# Tuning a nanobody against a putative chitinase

The target is a putative chitinase from the Sphingomonadaceae, possibly a single domain of the full protein. The binding site combines helices and loops, with charged side chains alongside exposed backbone. The binder is a 119-residue nanobody, numbered sequentially along its chain.

Target sequence: MDVRALQTAVGAKPDGVFGPVSFAALFQRCGASADRAAALAATAARYFAPYGIMDSPLRLAHFLGQVIHESGGFHYMEEIWGPTPAQQRYEGRADLGNSQPGDGKRYKGRGPIQITGRSNYRAYGQRLGIDLEGNPALAADPAIGLRIALEFWKMNGLNALADKDDVEGITHRINGGVNGLADRKAQLAKLKGWMR

Starting nanobody: QVQLVESGGGLVQAGGSLRLSCAASGSNFSIFIAGWYRQAPGKQRELVAAISSGGITGYADSVKGRFTISRDNAKNTVYLQMNSLKPGDTAVYYCNLERIGGSGFTEYWGQGTQVTVSS

A model of the two together, with the target as the first chain:
């Protein structure tokens, strides 16, 4: 990856070290507020490289494109509870681990990839060393939510699909269909333009 | 773009057994929660059994101990083993795949297979 070119594209100093300041500029250019971008940048500076996200401009563009779509440009990190008909089906689902009254709402979708269900909150919590089952609101924290998104990306093999430039395949893996595919493609195209 | 095809339904005497299968076309079968629903005439469709992508199962109270859901991700297939069948199990059985999370709720349904349990 041409780090200096990316730094220039996002308005950061082109010193060849893509650290927290460079990531904050990147997240701000993606539409995050200054405070949100700073929180996300610390996490990205620590974790993107170990997860292989910085291995190519294509991986970075695909990861960010999906996260931008899933978070509504870093604005909404949890489901708005109606309940909708789909949300009504969360309650009492033993296959989701939602065995206690109220678990459907308590373990609603949170974070950029919208983890849902008591069993998923437990599993991601165990992987990250954070008690998400006992503290589900933490999954909506920008830094923790971004870590969950990285773990989801790894568990679902999404870097391999990004290497094939397969935005539709990634979208299928995330939501089981093509919901929001036009926006995901638009975000990807914009990000690719920065990451030449 | 997932298509689901159920098989294994039919007529069986009370106390008998049937094994339903649901073959899924398309990629990504392993990410879905797979399930079986049933609908008797004049009744609402109800969840019978579900199995998560990680293998966690759930059953309706009326079928616990008699029905077993399983999945084979290599064959893109979900199964329902139905033992000790009762006339009250008579219904159209539907295969379902669902993905909860991401930017919404996505689900696919089969066309259904009739199970009839005679007394």
């Amino acid at each position: 990856m041409d780090v200096r070119a990316l730094q220039t594209a996002v308005g950061a100093k082109p010193d060849g070290v893509f650290g927290p300041v460079s990531f904050a500029a990147l997240f701000q250019r993606c539409g995050a507020s200054a405070d949100r971008a700073a929180a996300l940048a610390a996490t990205a500076a620590r974790y993107f490289a170990p997860y292989g996200i910085m291995d190519s401009p294509l991986r970075l563009a695909h990861f960010l494109g999906q996260v931008i779509h899933e978070s509504g440009g870093f604005h909404y990190m949890e489901e708005i509870w109606g309940p909708t008909p789909a949300q009504q089906r969360y309650e009492g689902r033993a296959d989701l681990g939602n065995s206690q009254p109220g678990d459907g709402k308590r373990y609603k979708g949170r974070g950029p990839i919208q983890i849902t269900g008591r069993s998923n909150y437990r599993a991601y919590g165990q992987r990250l060393g954070i008690d998400l089952e006992g503290n589900p609101a933490l999954a909506a924290d920008p830094a923790i939510g971004l870590r969950i998104a990285l773990e989801f990306w790894k568990m679902n093999g999404l870097n391999a699909l990004a290497d094939k430039d397969d935005v539709e395949g990634i979208t299928h893996r995330i939501n089981g269909g093509v919901n929001g595919l036009a926006d995901r493609k638009a975000q990807l195209a914009k990000l690719k333009g920065w990451m030449r | 773009q997932v298509q689901l095809v159920e098989s294994g339904g039919g007529l069986v005497q009370a106390g008998g057994s049937l094994r339903l299968s649901c073959a899924a076309s398309g990629s990504n079968f392993s990410i879905f929660i797979a399930g079986w629903y049933r609908q008797a005439p004049g009744k609402q469709r109800e969840l019978v059994a579900a199995i998560s992508s990680g293998g966690i199962t759930g059953y309706a109270d009326s079928v616990k101990g008699r029905f077993t859901i399983s999945r084979d991700n290599a064959k893109n297939t979900v199964y329902l083993q139905m033992n000790s069948l009762k006339p009250g199990d008579t219904a159209v059985y539907y295969c379902n795949l669902e993905r909860i999370g991401g930017s919404g709720f996505t689900e696919y349904w089969g066309q259904g297979t009739q199970v009839t349990v005679s007394s």

At the outset, the nanobody's CDR1 sits near target Arg173 and CDR2 near target Asp95, while CDR3 reaches from target Arg89 and Arg93 across to Gly176.

Every structure and binding effect here is predicted by computer, not measured. A script chooses the changes, and each step is compared with the parent sequence, the best design so far. Only improvements carry forward.

## Step 1: F105L

Binder Phe105, in CDR3, packs against target Arg89. In the prediction, swapping it for leucine appears to compromise binding, and no reliable pose emerges. A flat aromatic ring can lie along an arginine side chain, which leucine probably does less well.

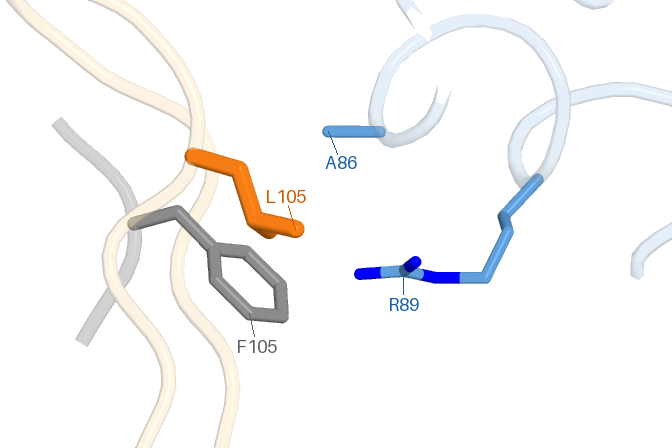
F105L near target Ala86 and Arg89, with the old side chain in gray, the new one in orange and target residues in blue. Only one of the repeated predictions is pictured each time, with dashes for its possible hydrogen bonds; some don't hold up in repeat predictions, and the text doesn't count them.

## Step 2: E107I

Binder Glu107, also in CDR3, forms a salt bridge with target Arg89. With isoleucine here, the predicted interface is far worse than the parent's, and its placement is uncertain. The likely cost is leaving a greasy side chain where the arginine had a negative partner.

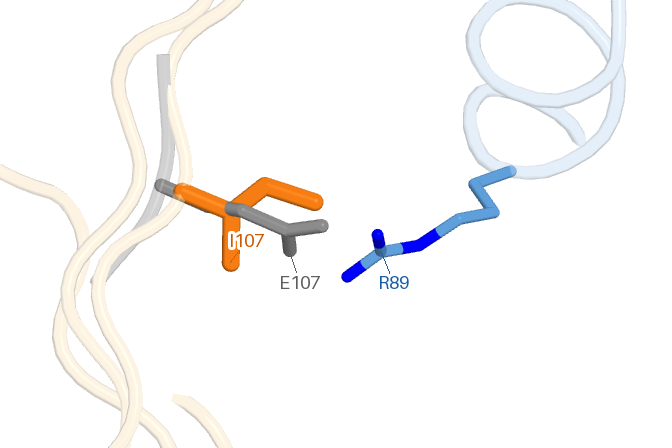
E107I laid onto the parent's pose, beside target Arg89.

## Step 3: I33N, S52N and F105L

Binder Ile33 in CDR1 grazes target Arg93, Asp95 and Leu96, Ser52 in CDR2 grazes Asp95, and Phe105 rests on Arg89. We'd expect this variant to bind more weakly than the parent, and it has no dependable pose. F105L alone is already unfavorable, so we learn little about the asparagines.

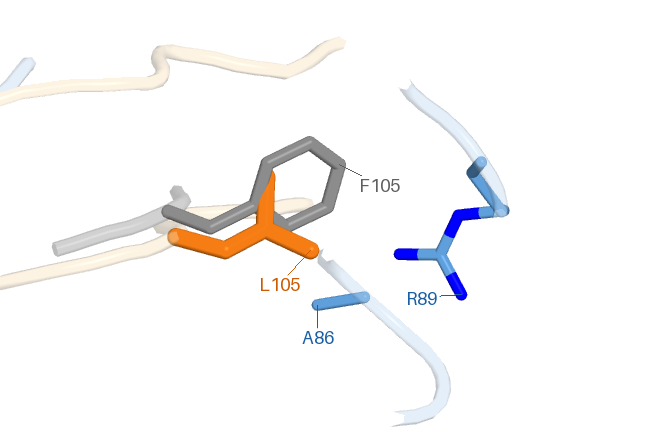
F105L with target Ala86 and Arg89.

## Step 4: A50R and I100V

Binder Ala50 in CDR2 touches target Asp95, while Ile100 in CDR3 nestles against target Tyr90, Leu96 and Thr116. Together the changes make predicted binding weaker, with no clear docking arrangement. Valine may underfill that partly hydrophobic patch, though this step cannot separate the two effects.

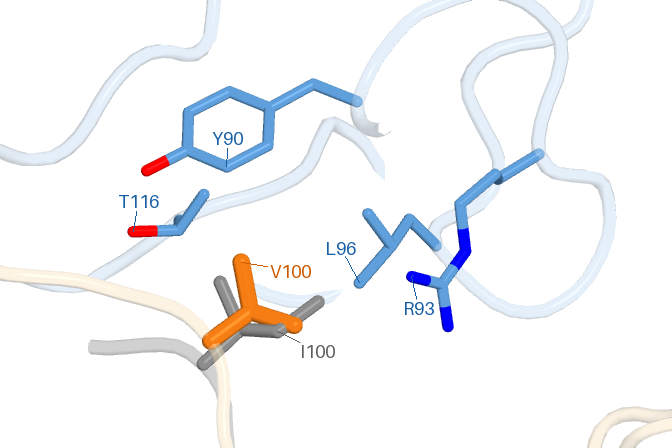
I100V among target Tyr90, Arg93, Leu96 and Thr116.

## Step 5: A50R and G104Q

The change at Ala50, next to target Asp95, now comes with one at binder Gly104, a CDR3 residue with no steady target contact. Predicted binding is essentially unaffected, so the parent stays.

Binder Arg50 gains a salt bridge to Asp95 but also presses against the like-charged target Arg93, and Gln104 meets target Asn179. Meanwhile, binder Arg99 loses its hydrogen bond to the target's Arg173 backbone and its packing on Gly176, and binder Gly102 loses a backbone bond to target Ile113. Gains and losses plausibly cancel.

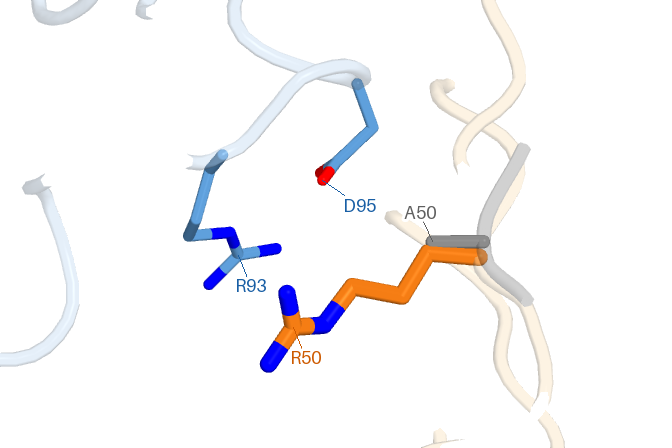
A50R with target Arg93 and Asp95.

## Step 6: I33L and T57L

Binder Ile33 lightly touches target Arg93, Asp95 and Leu96, and Thr57 in CDR2 skims target Ala94 and Asp95. The two leucines appear to compromise modelled binding badly, leaving no trustworthy pose. Such faint contacts don't explain so large a drop.

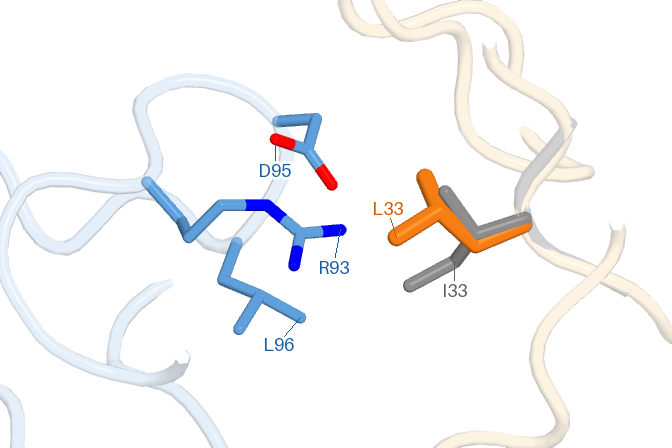
I33L overlaid on the parent's pose, near target Arg93, Asp95 and Leu96.

## Step 7: F32P and G58L

Binder Phe32 in CDR1 lies against target Gly176, and Gly58 in CDR2 brushes target Ala94 and Asp95. The computed interface is much poorer than the parent's, with no settled pose. Proline removes a ring and constrains the backbone, while leucine adds bulk where there was none. Either could be responsible.

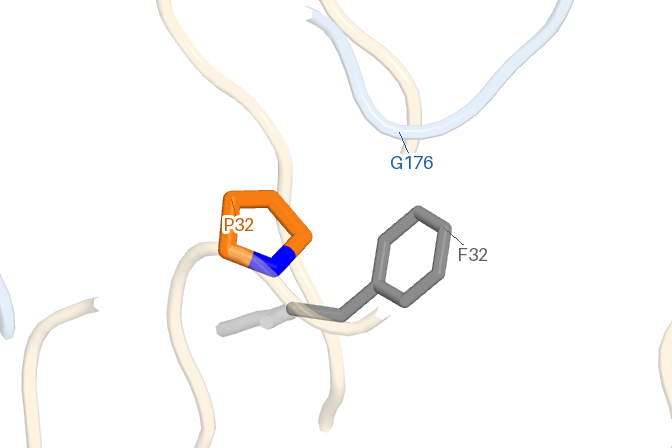
F32P beside target Gly176.

## Step 8: E98M

Binder Glu98 in CDR3 forms salt bridges with target Arg89 and Arg93. For the methionine variant, we'd expect far weaker binding, and its pose is unresolved. Methionine has similar reach but no charge, suggesting that these arginines need an acidic partner.

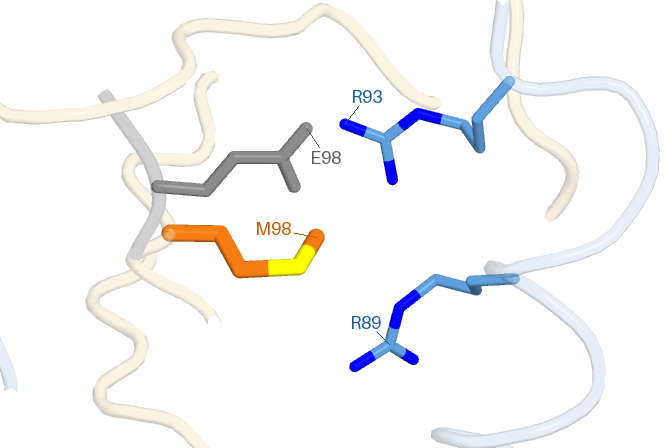
E98M with target Arg89 and Arg93.

## Step 9: I33V, T57F and F105W

Binder Ile33 and Thr57 sit at the fringe of target Asp95 and its neighbors, and Phe105 lies on target Arg89. The three changes make predicted binding much weaker, with no convincing pose. Tryptophan keeps an aromatic face but may be too large, although the other changes could equally be the cause.

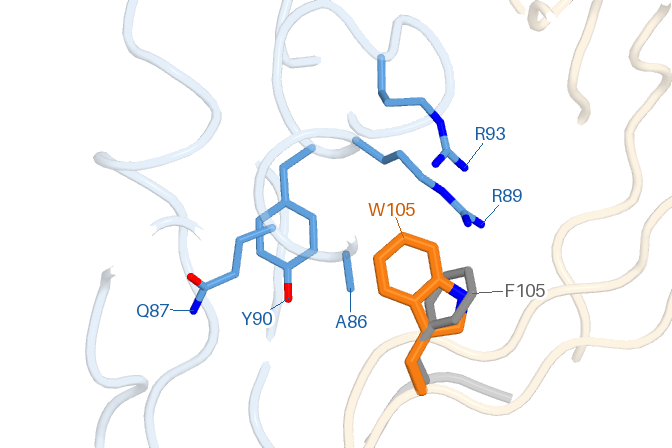
F105W near target Ala86, Gln87, Arg89, Tyr90 and Arg93.

## Step 10: S27D, A50R and G104Q

Binder Ser27 in CDR1, like Gly104, has no steady target contact, while Ala50 touches target Asp95. Predicted binding improves, and this variant becomes the parent sequence.

Binder Arg50 again pairs with Asp95, Gln104 grazes target Asn179, and Arg99 and Gly102 lose the same contacts as in step 5. The only sequence difference from that neutral step is S27D, so it earns the credit in this background. Asp27 just reaches target Arg173, and neighboring binder Asn28 now packs on target His172 and hydrogen-bonds to its backbone. Charge attraction may help seat CDR1.

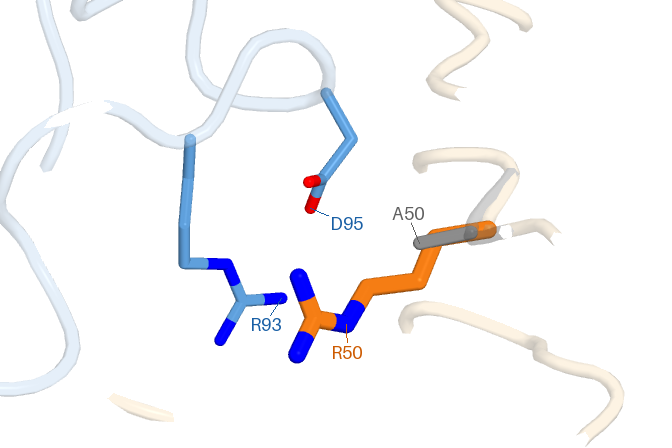
A50R between target Arg93 and Asp95.

## Step 11: R50Q

Binder Arg50 lies against target Arg93 and Asp95, forming a salt bridge with the latter. Glutamine appears to compromise predicted binding severely, and no firm pose remains. This parent seems to gain more from the salt bridge than it pays in repulsion from Arg93, even though the starting design manages with alanine.

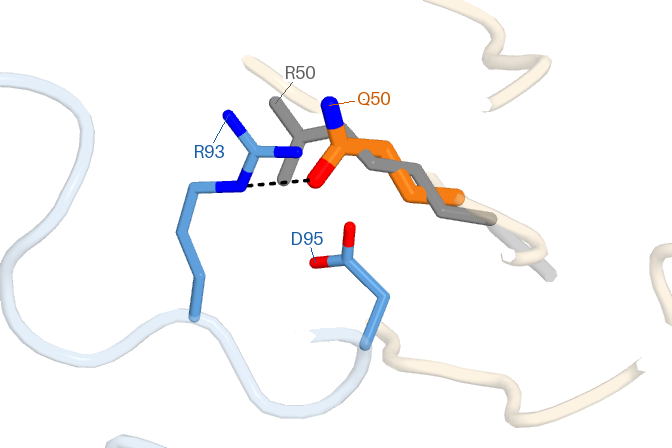
R50Q with target Arg93 and Asp95.

## Step 12: I31Q, R50L and G102L

Binder Ile31 in CDR1 packs on target Arg173, Arg50 pairs with Asp95, and Gly102 skims target Glu79, Tyr90, Gln114 and Thr116. The modelled interface is far worse than the parent's and cannot be placed reliably. Losing the salt bridge may be enough, though leucine could also crowd the space around position 102.

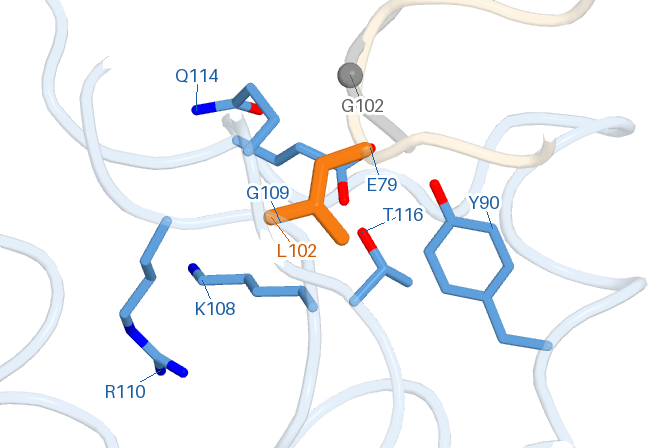
G102L laid onto the parent's pose, amid target residues including Glu79, Tyr90, Gln114 and Thr116.

## Step 13: R50Y, T57P and G102D

Binder Arg50 and Thr57 both face target Asp95, while Gly102 lies near target Glu79. We'd expect much weaker binding than the parent's, and the pose is again uncertain. Tyrosine cannot form the salt bridge, proline may distort the backbone, and aspartate could repel Glu79. None is tested alone.

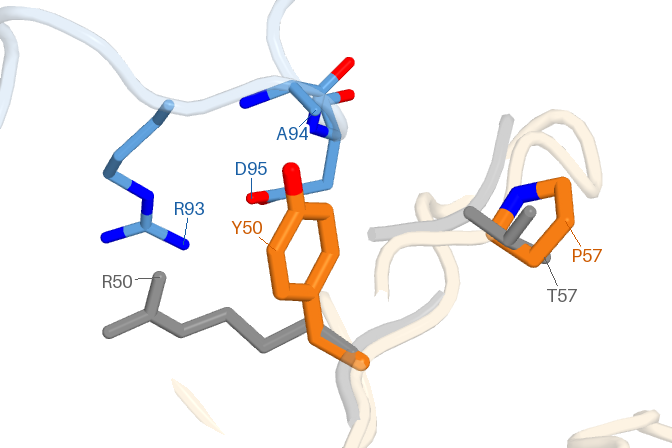
R50Y and T57P overlaid on the parent's pose, by target Arg93, Ala94 and Asp95.

## Step 14: R50A, Q104G and F105L

Binder Arg50 pairs with target Asp95, Gln104 brushes Asn179, and Phe105 rests on Arg89. These changes make computed binding far weaker, without a credible pose. The variant amounts to step 1 plus S27D, so Asp27 apparently cannot offset losing the ring and reverting the other two positions.

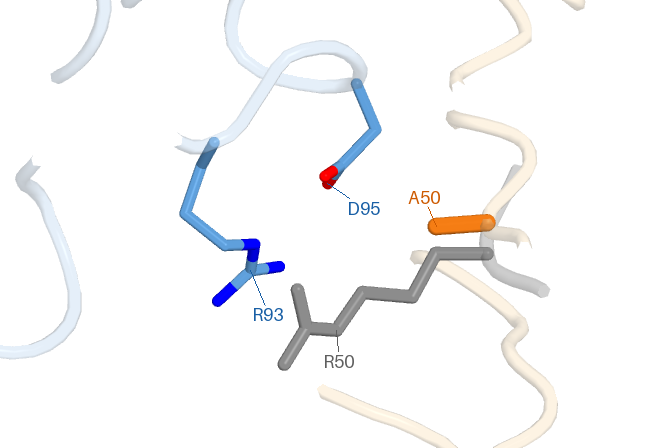
R50A next to target Arg93 and Asp95.

## Step 15: N28I and G101M

Binder Asn28 packs on target His172 and Arg173 and hydrogen-bonds to the His172 backbone. Gly101 in CDR3 makes only glancing contact with target Tyr90, Gln114 and Thr116. Predicted binding improves greatly, and both changes join the parent sequence.

Binder Ile28 gives up the hydrogen bond but packs on target His172, Arg173 and Gly176. Met101 reaches target Ile113, Ile174 and Asn175, and binder Gly102 gains backbone hydrogen bonds to target Tyr90, Gln114 and Thr116. Methionine plausibly fills a hydrophobic space and steadies the loop, but its share cannot be separated from isoleucine's.

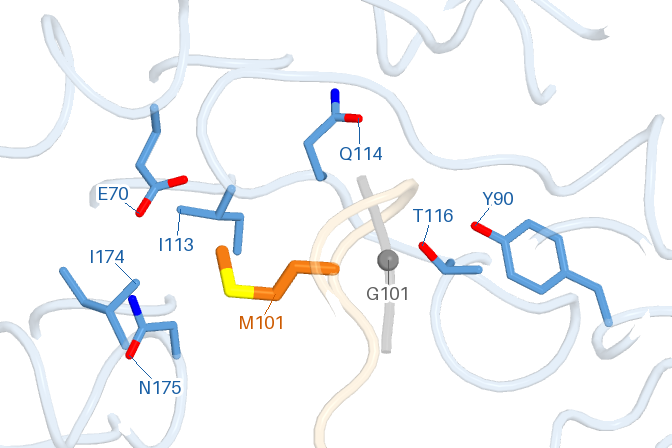
G101M surrounded by target residues including Ile113, Ile174 and Asn175.

## Step 16: G54L

Binder Gly54 in CDR2 has no consistent target contact. Leucine here appears to boost predicted binding, and the change is kept. Leu54 packs on a target helix at Ser119, Asn120 and Ala123, while binder Ser103 gains a backbone hydrogen bond to target Tyr90. The likely benefit is covering previously unused surface.

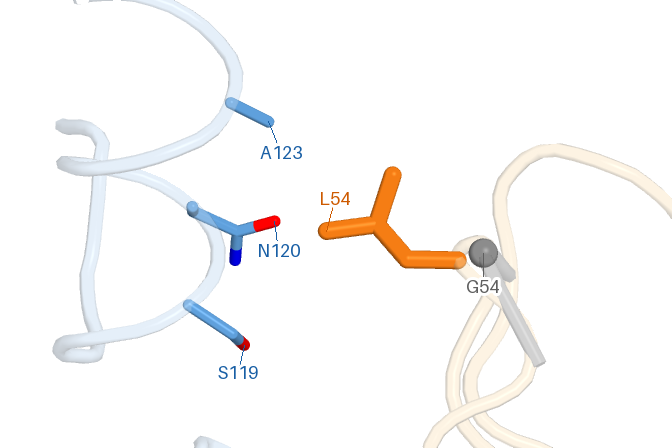
G54L against target Ser119, Asn120 and Ala123.

## What this target wants

The best design carries S27D, N28I, A50R, G54L, G101M and G104Q. It has a confidently modelled interface and is predicted to bind far better than the start.

Final nanobody: QVQLVESGGGLVQAGGSLRLSCAASGDIFSIFIAGWYRQAPGKQRELVARISSLGITGYADSVKGRFTISRDNAKNTVYLQMNSLKPGDTAVYYCNLERIMGSQFTEYWGQGTQVTVSS

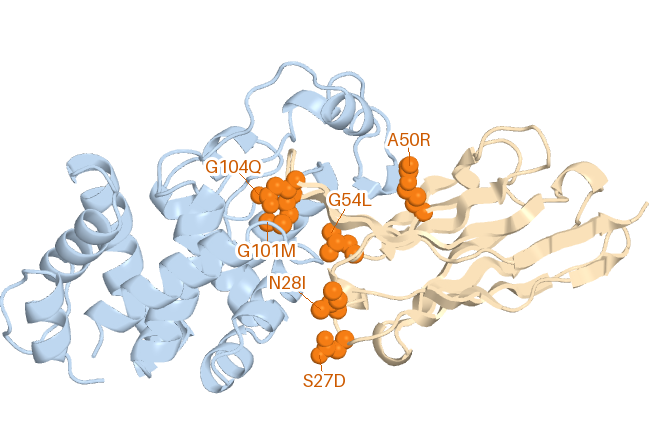
The final complex, with the target in pale blue, the binder in pale orange and the changed side chains as orange spheres.

The predictions favor matched charges: binder Asp27 for target Arg173, Arg50 for Asp95, and Glu98 for Arg93. Replacing binder Glu107 is also costly early on, although its salt bridge is absent from the final model.

They also favor nonpolar packing, with binder Phe105 on target Arg89 and Leu54 on the helix around Asn120. The jointly tested Ile28 and Met101 cover the target's His172 region and its Ile113 and Ile174 patch. Binder Arg99, Thr106 and Tyr108 hydrogen-bond to the target backbone from Ile174 to Gly176, while Gly102 and Ser103 anchor the loop near target Tyr90.

The changes to avoid, by these predictions, are removing the charges at binder positions 50, 98 and 107, or trading Phe105 for leucine. Substitutions at binder positions 31 to 33, 52, 57, 58, 100 and 102 occur only in unfavorable combinations, so they call for caution without being ruled out.